# Mutating a minibinder against a Thiotrichales IrrE N-terminal-like domain-containing protein

The surface covered by the binder consisted mostly of loops, with a few helical residues alongside. One loop presented a phenylalanine and a tryptophan near two acidic side chains, a second offered backbone groups for hydrogen bonding, and a third stretch mixed aromatic residues with an asparagine and a methionine. This patch belonged to an IrrE N-terminal-like domain-containing protein from Thiotrichales, and the binder was a three-helix minibinder of 73 residues.

Target sequence: MPSSDTTNVLRLSEVSSVELKSLLEKYDLQLIISPLNEAIPGSFWGDEEAGLIHNKVYARLDTPIHSIFHESCHFICMTQARREQLHTNAGGTQDEENAVCYLQLLLCNEIGAITAEKMMGDMDTWGYNFMLGSCRAWFEQDAKDSSQWLIDHKIISNDETPTYLLRQ

Starting binder sequence: DREARRAEFREIMAAHRARAARLKDIDRDHVERLFDYYEELDRRDDDVFVAIGRVAAHLERLLDKEEERERAQ

Predicted structure:
Amino acid sequence: MPSSDTTNVLRLSEVSSVELKSLLEKYDLQLIISPLNEAIPGSFWGDEEAGLIHNKVYARLDTPIHSIFHESCHFICMTQARREQLHTNAGGTQDEENAVCYLQLLLCNEIGAITAEKMMGDMDTWGYNFMLGSCRAWFEQDAKDSSQWLIDHKIISNDETPTYLLRQ
Amino acid sequence: DREARRAEFREIMAAHRARAARLKDIDRDHVERLFDYYEELDRRDDDVFVAIGRVAAHLERLLDKEEERERAQ
């Protein structure tokens, strides 16, 4: 398949770092902005994608917002034992991975320059490959188990409001 | 139909592996970590297609960039 054109996905340089840092700090996460042209510490994917080491999310100004949220939501959704040992790969089970995607769509609305609609489009462009053919279709028609997973772990309340708690 | 999606990704990833093998100046350790991650995902029963899709798309972009760089030399 030809590569998607990722030029237009939303990047860190286009949003308020103050707002983003404030949101992440509610979860005991620290956003660290790395210099351009340096490798991003802890980046599993490499290139401009965000890195996660312990409670630090590393990014550059060219890092996509979806990548920062995805790594941050992995931190929120993993067990405390995994958080303490984490260096690069934040991946988990299918249920956890889907919950991470669901949570990032809920949290992104807290940043003024970001909408869930933009995040969904950017995740599709980037190749997240959601069931039903798009992030929106998955989120609206097939993500009930992910919402319930987050509720069960007290990461969101029954009305899908973030609790700002981490999974135990 | 999940079997069909897995078979499709296996074909895509096999093509990616062949492309990577032909490139002279590529970070082999990084590329092998991505293929190892895909193979772990493909062995699982839980059909983590979000993660499978991301690794396939990431490798596509990486290979496109590296092939373009070699053609420009």

All structures and binding outcomes described here were computed predictions, not measurements.

## Mutant 1: Tyr37Phe

Tyr37, in the binder's second helix, rested against target Phe44. In the model, Tyr37Phe left the binder about as sticky toward the target as before. The new ring touched both Phe44 and Trp45 of the target, suggesting that the ring did the work here and the hydroxyl was dispensable. The starting design was kept.

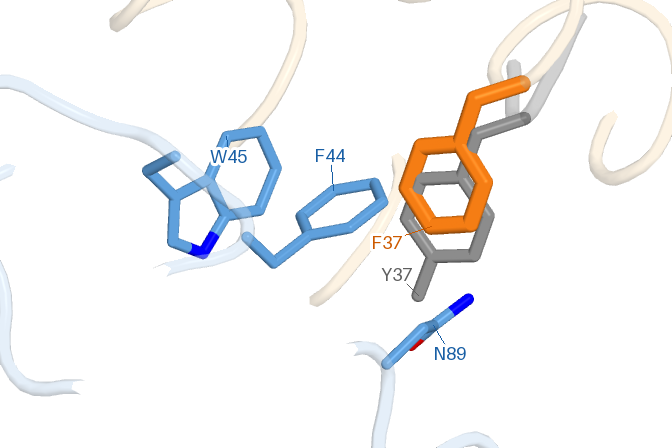
Tyr37Phe beside target Phe44, Trp45 and Asn89, with the old side chain in gray, the new one in orange and target residues in blue. In every panel, a dashed line is a polar contact in that particular model; some don't hold up in repeat predictions, and the text doesn't count them.

## Mutant 2: Arg5Ser/Phe9His/Lys65Tyr

In the binder's first helix, Arg5 hydrogen-bonded to target Asn129 and Phe9 leaned on the same residue. Lys65, in the third helix, formed a salt bridge with target Asp47. The predicted consequence of replacing all three was greatly weakened binding, and the mutant was dropped.

Ser5 and Tyr65 made no lasting contact, and His9 only grazed Asn129. Elsewhere, binder Ala57 met target Gly127, while binder Val48 left target Glu97. Weakening three attachments at once probably explained the loss, though their shares could not be separated.

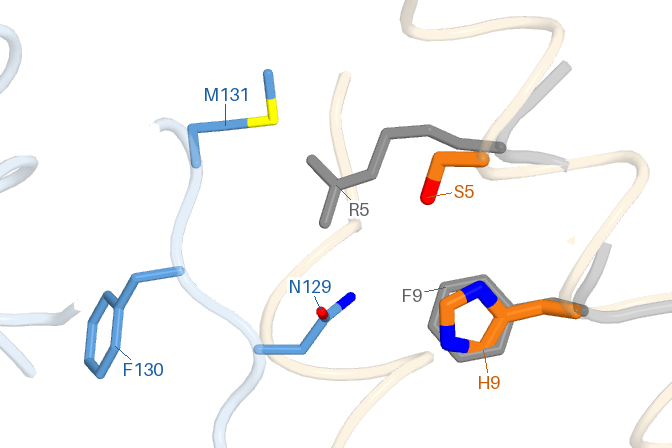
Arg5Ser and Phe9His near target Asn129, Phe130 and Met131.

## Mutant 3: His30Phe/Val50Ala/Arg54Thr

Binder His30, in the second helix, brushed target Phe44 and Trp45. In the third helix, Val50 sat against target Tyr128 and Phe130. Nearby Arg54 lay along target Trp45 and Tyr128, paired with Glu49, and hydrogen-bonded to His70, Tyr128 and, backbone to backbone, Gly127.

Modeling suggested that, with these mutations, the binder lost much of its affinity, so the starting design stayed. The mutant could not be placed reliably on the target. The smaller side chains at 50 and 54 may have left the aromatic surface poorly covered, but Phe30 could also have contributed.

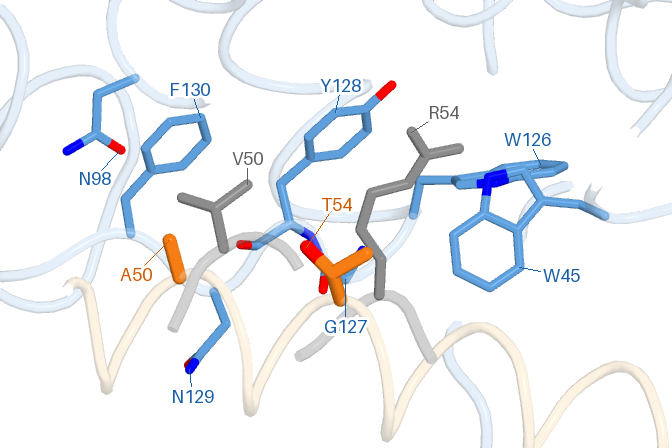
Arg54Thr and Val50Ala, laid onto the earlier design's pose, near target Trp45, Tyr128 and Phe130.

## Mutant 4: Arg5Lys/His30Gln/Glu68Ala

Binder Arg5 bonded to target Asn129, His30 skimmed target Phe44 and Trp45, and Glu68, late in the third helix, had no stable partner. In the prediction, the three mutations rendered the binder stickier toward the target, making this the best design so far.

Lys5 kept the Asn129 bond and added packing against target Met131. Gln30 lightly touched Trp45, and Ala68 stayed clear of the target. Binder Arg33 gained a bond to the target's Phe44 backbone and binder Val50 reached target Cys101, although Lys65 lost its salt bridge. The added packing was a plausible benefit, but no single mutation could be credited.

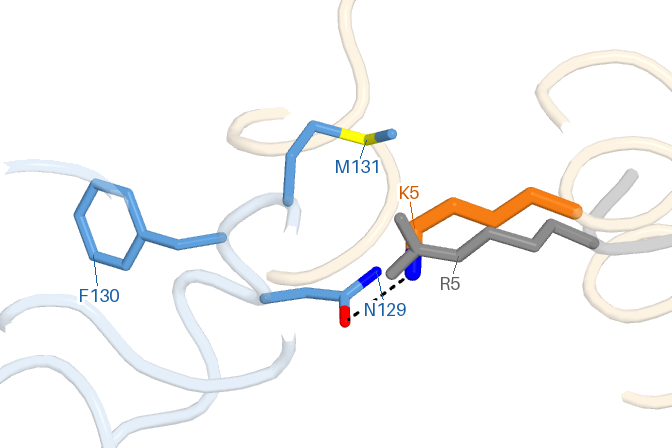
Arg5Lys beside target Asn129, Phe130 and Met131.

## Mutant 5: Arg44Leu/Asp46Asn

Both residues lay in the loop between the binder's second and third helices. Arg44 hydrogen-bonded to the backbone of target Gly92, while Asp46 touched target Gln94 and bonded to its backbone. The computed consequence of Arg44Leu/Asp46Asn was weakened binding, and neither mutation was kept.

Leu44 had no steady partner, and Asn46 retained only the packing. New contacts with target Met1 and Ser3 apparently could not make up for the two lost hydrogen bonds.

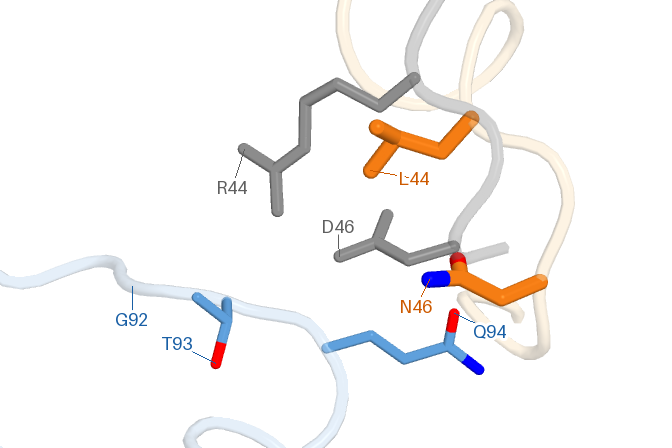
Asp46Asn and Arg44Leu beside target Gly92, Thr93 and Gln94.

## Mutant 6: Arg54Val/Ala57Gly

Binder Arg54 engaged target Trp45, Glu49, Gly127 and Tyr128, and Ala57, one turn along the helix, rested on Gly127. Modeling suggested a large loss of affinity upon Arg54Val/Ala57Gly, and the pair was discarded.

No dependable bound arrangement emerged. Valine is short and branched near the backbone, and glycine tends to loosen helices, so both reach and helix stability may have suffered.

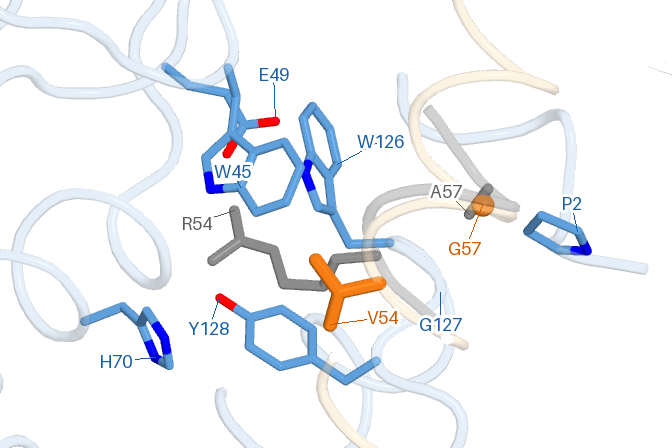
Arg54Val and Ala57Gly near target Trp45, Glu49, Gly127 and Tyr128.

## Mutant 7: Lys65Arg

In the best design so far, binder Lys65 made only glancing contact with target Asp47. Lys65Arg rendered the modeled binder stickier and was carried forward.

Arg65 restored the salt bridge, probably because arginine's longer reach and broad guanidinium group met the carboxylate more easily. Binder Glu60 and Asp64 also picked up target Ser3, while the recently gained contacts of binder Arg33 and Val50 disappeared.

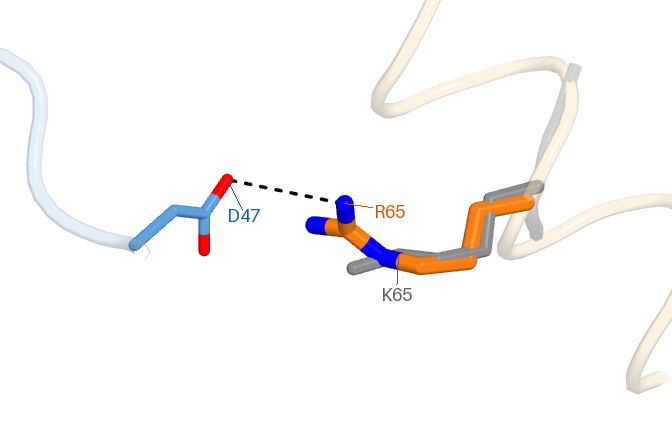
Lys65Arg beside target Asp47.

## Mutant 8: Arg44Asp

This mutation reversed the charge of the binder loop residue that bonded to the backbone of target Gly92. Its predicted consequence was weakened binding, so Arg44 stayed.

Asp44 found no stable contact. Binder Ile12 gained target Met1, and binder Asp64 lost its bond to the target's Ser3 backbone. Like leucine earlier, aspartate has no side-chain donor for a backbone carbonyl, which suggested that the Gly92 bond was worth having.

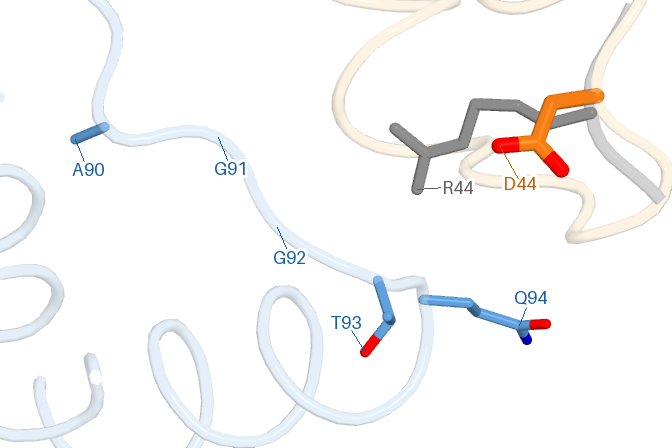
Arg44Asp near target Gly91, Gly92, Thr93 and Gln94.

## Mutant 9: Arg33Lys/His58Lys

Binder Arg33, in the second helix, now had no persistent contact. His58, in the third, lay against target Trp45 and bonded to its backbone. Modeling suggested that the binder gained affinity with the two lysines, and this became the best design so far.

Lys33 packed against target Phe44 and bonded to its backbone. Lys58 preserved the histidine's contacts and added a salt bridge to target Asp47. Binder Gln30 also bonded to the Trp45 backbone and Arg54 regained target His70, while the Ser3 contacts vanished. Lysine plausibly suited this aromatic, acidic loop by combining a hydrocarbon stem with a positive tip, though neither mutation was tested alone.

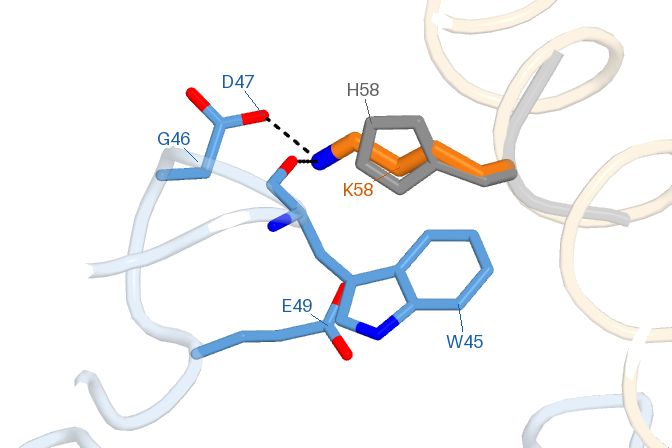
His58Lys beside target Trp45, Gly46, Asp47 and Glu49.

## Mutant 10: Val48Asp

Val48, in the binder loop just before the third helix, nestled against target Gln94 and Glu97. In the calculation, Val48Asp made the binder stickier, and it joined the best design so far.

Asp48 kept both contacts but put a negative charge near Glu97, so its own contacts did not explain the gain. Elsewhere, binder Phe49 settled against target Asn129, Val50 formed a backbone-to-backbone bond with that residue, and Lys5 bonded to the backbone of target Phe130. Aspartate often stabilizes the start of a helix and may have helped seat its neighbors.

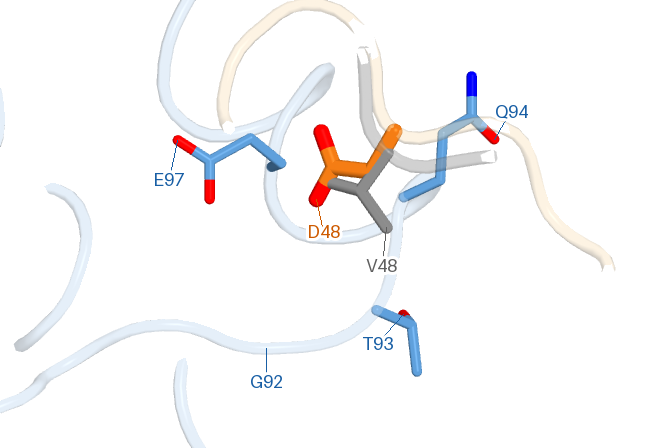
Val48Asp near target Gly92, Thr93, Gln94 and Glu97.

## Mutant 11: Lys5Glu/Asp46Ser/Arg54Asn

Binder Lys5 held target Asn129, Phe130 and Met131, Asp46 held target Gln94, and Arg54 contacted target Trp45, Glu49, His70, Gly127 and Tyr128. The expected consequence of the triple mutation was severely weakened binding, and it was set aside.

The model found no convincing placement. Three separate parts of the interface had changed, and the binder had lost two positive charges against a partly acidic surface. Any of these changes could have contributed.

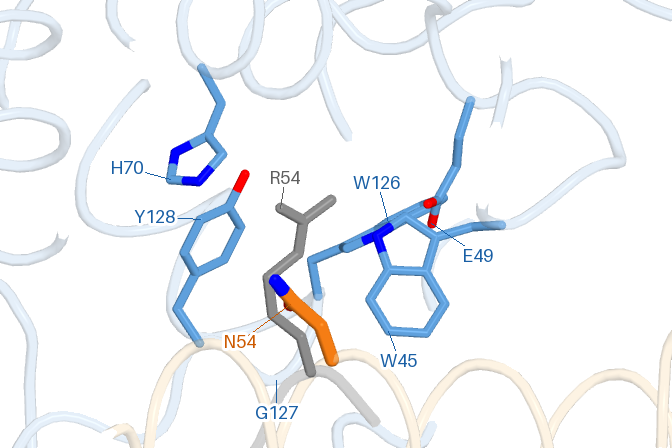
Arg54Asn near target Trp45, Glu49, His70 and Tyr128.

## Mutant 12: Gln30Tyr

Binder Gln30 hydrogen-bonded to the backbone of target Trp45. Gln30Tyr was predicted to render the binder far less sticky, so glutamine was retained.

This one mutation left the binding geometry uncertain. A bulky six-membered ring may fit poorly beside the target loop. That would agree with the earlier Phe30 mutant, and with the smaller histidine and flexible glutamine both being accommodated.

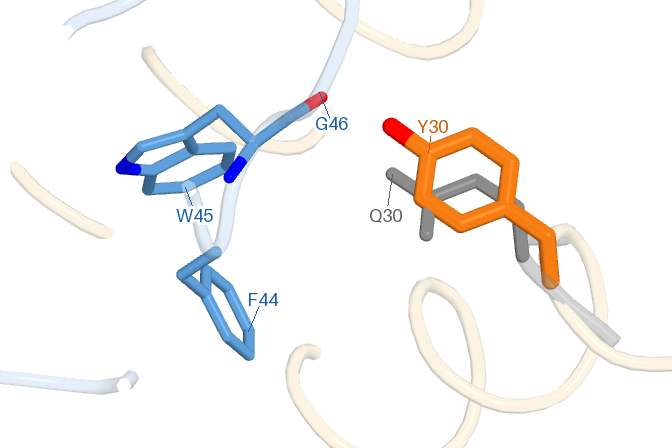
Gln30Tyr, laid onto the earlier design's pose, beside target Phe44, Trp45 and Gly46.

## Mutant 13: Leu34Ser/Tyr37Phe/Arg44Tyr

On the binder's second helix, Leu34 covered target Trp45 and Tyr37 touched target Phe44 and Trp45. Binder Arg44 supplied the bond to target Gly92. Modeling suggested that affinity fell sharply when all three were replaced, and the mutant was dropped.

Phe37 kept its packing, but Ser34 and Tyr44 disengaged. Binder Lys33 also let go of target Phe44, and Lys5 lost its bond to target Phe130, despite new bonds elsewhere to target Gln94 and Tyr128. Since Tyr37Phe alone had been neutral in the starting design, the other two mutations were the likelier causes.

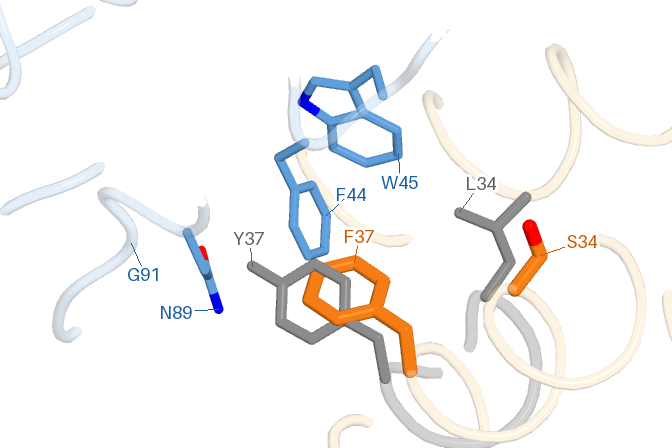
Tyr37Phe and Leu34Ser near target Phe44, Trp45, Asn89 and Gly91.

## Mutant 14: Leu62Ile

Leu62, in the binder's third helix, scarcely reached target Asp47. The predicted consequence of Leu62Ile was essentially preserved binding, and the best design so far was unchanged.

Ile62 made no sustained contact, as seemed reasonable for a peripheral position. Binder Arg54 lost its bond to target His70, and binder Arg61 its salt bridge to target Glu49, at no evident cost.

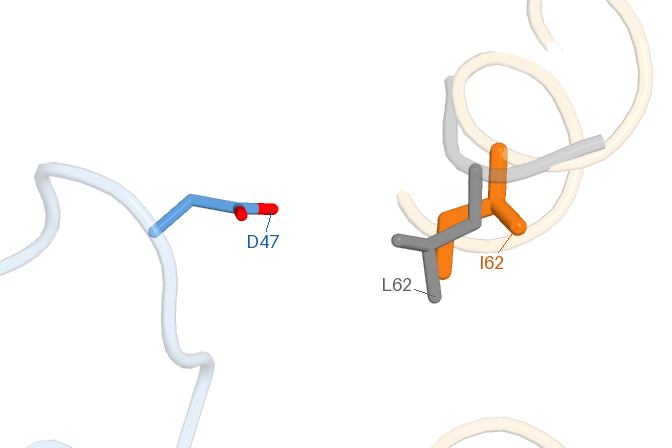
Leu62Ile near target Asp47.

## Mutant 15: Arg54Leu

Binder Arg54 lay across target Trp45 and Tyr128, paired with Glu49, and bonded to His70 and the Gly127 backbone. Modeling suggested that, upon Arg54Leu, the binder retained about the same affinity. The mutation was not adopted.

Leu54 kept only the packing against the two aromatic residues. Binder Lys58 took up a salt bridge with target Glu49, and Glu60 and Asp64 returned to target Ser3, while Phe49 left target Asn129. Arginine's nonpolar stem therefore seemed to matter more than its charge, at least with Lys58 nearby. Threonine, valine and asparagine may have been too short or too polar to pack this way, but each had come with other mutations.

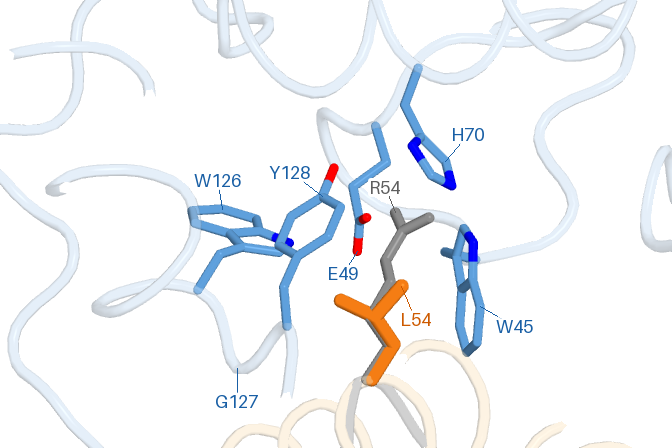
Arg54Leu near target Trp45, Glu49, His70 and Tyr128.

## The final design

The overall best was mutant 10, which carried Arg5Lys/His30Gln/Arg33Lys/Val48Asp/His58Lys/Lys65Arg/Glu68Ala. It was predicted to bind far better than the starting design, and its interface was modeled with confidence.

Final binder sequence: DREAKRAEFREIMAAHRARAARLKDIDRDQVEKLFDYYEELDRRDDDDFVAIGRVAAKLERLLDREEARERAQ

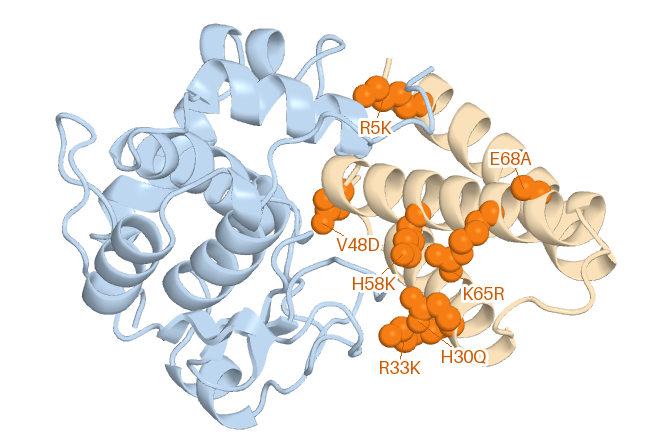
The whole final complex, with the target in pale blue, the binder in pale orange and the side chains that differ from the start as orange spheres.

## What this target wants from a binder

The predictions favored nonpolar cover over target Phe44, Trp45, Tyr128 and Phe130. On the binder, this came from Leu34, an aromatic ring at 37, valines at 50 and 55, and arginine or leucine at 54. Around that core, they favored long, flexible hydrogen-bond donors: binder Gln30, Lys33 and Lys58 for the backbone of target Phe44 and Trp45, and binder Arg44 for target Gly92. Positive side chains at binder positions 58, 61 and 65 matched target Asp47 and Glu49, with arginine preferred at 65.

Near target Asn129 and Met131, the favored design used Lys5, Phe9 and Phe49, and beside target Gln94 it used Asp46 and Asp48. Only the preferences at binder positions 30, 37, 44, 48, 54 and 65 had support from single mutations, as did the tolerance of isoleucine at 62. The rest were inferred from contacts or combined changes.

The predictions argued against a large aromatic ring at binder position 30 and against giving up arginine at 44. More tentatively, they disfavored small or short polar replacements at 34, 50 and 54, and the loss of positive side chains at 5 and 65.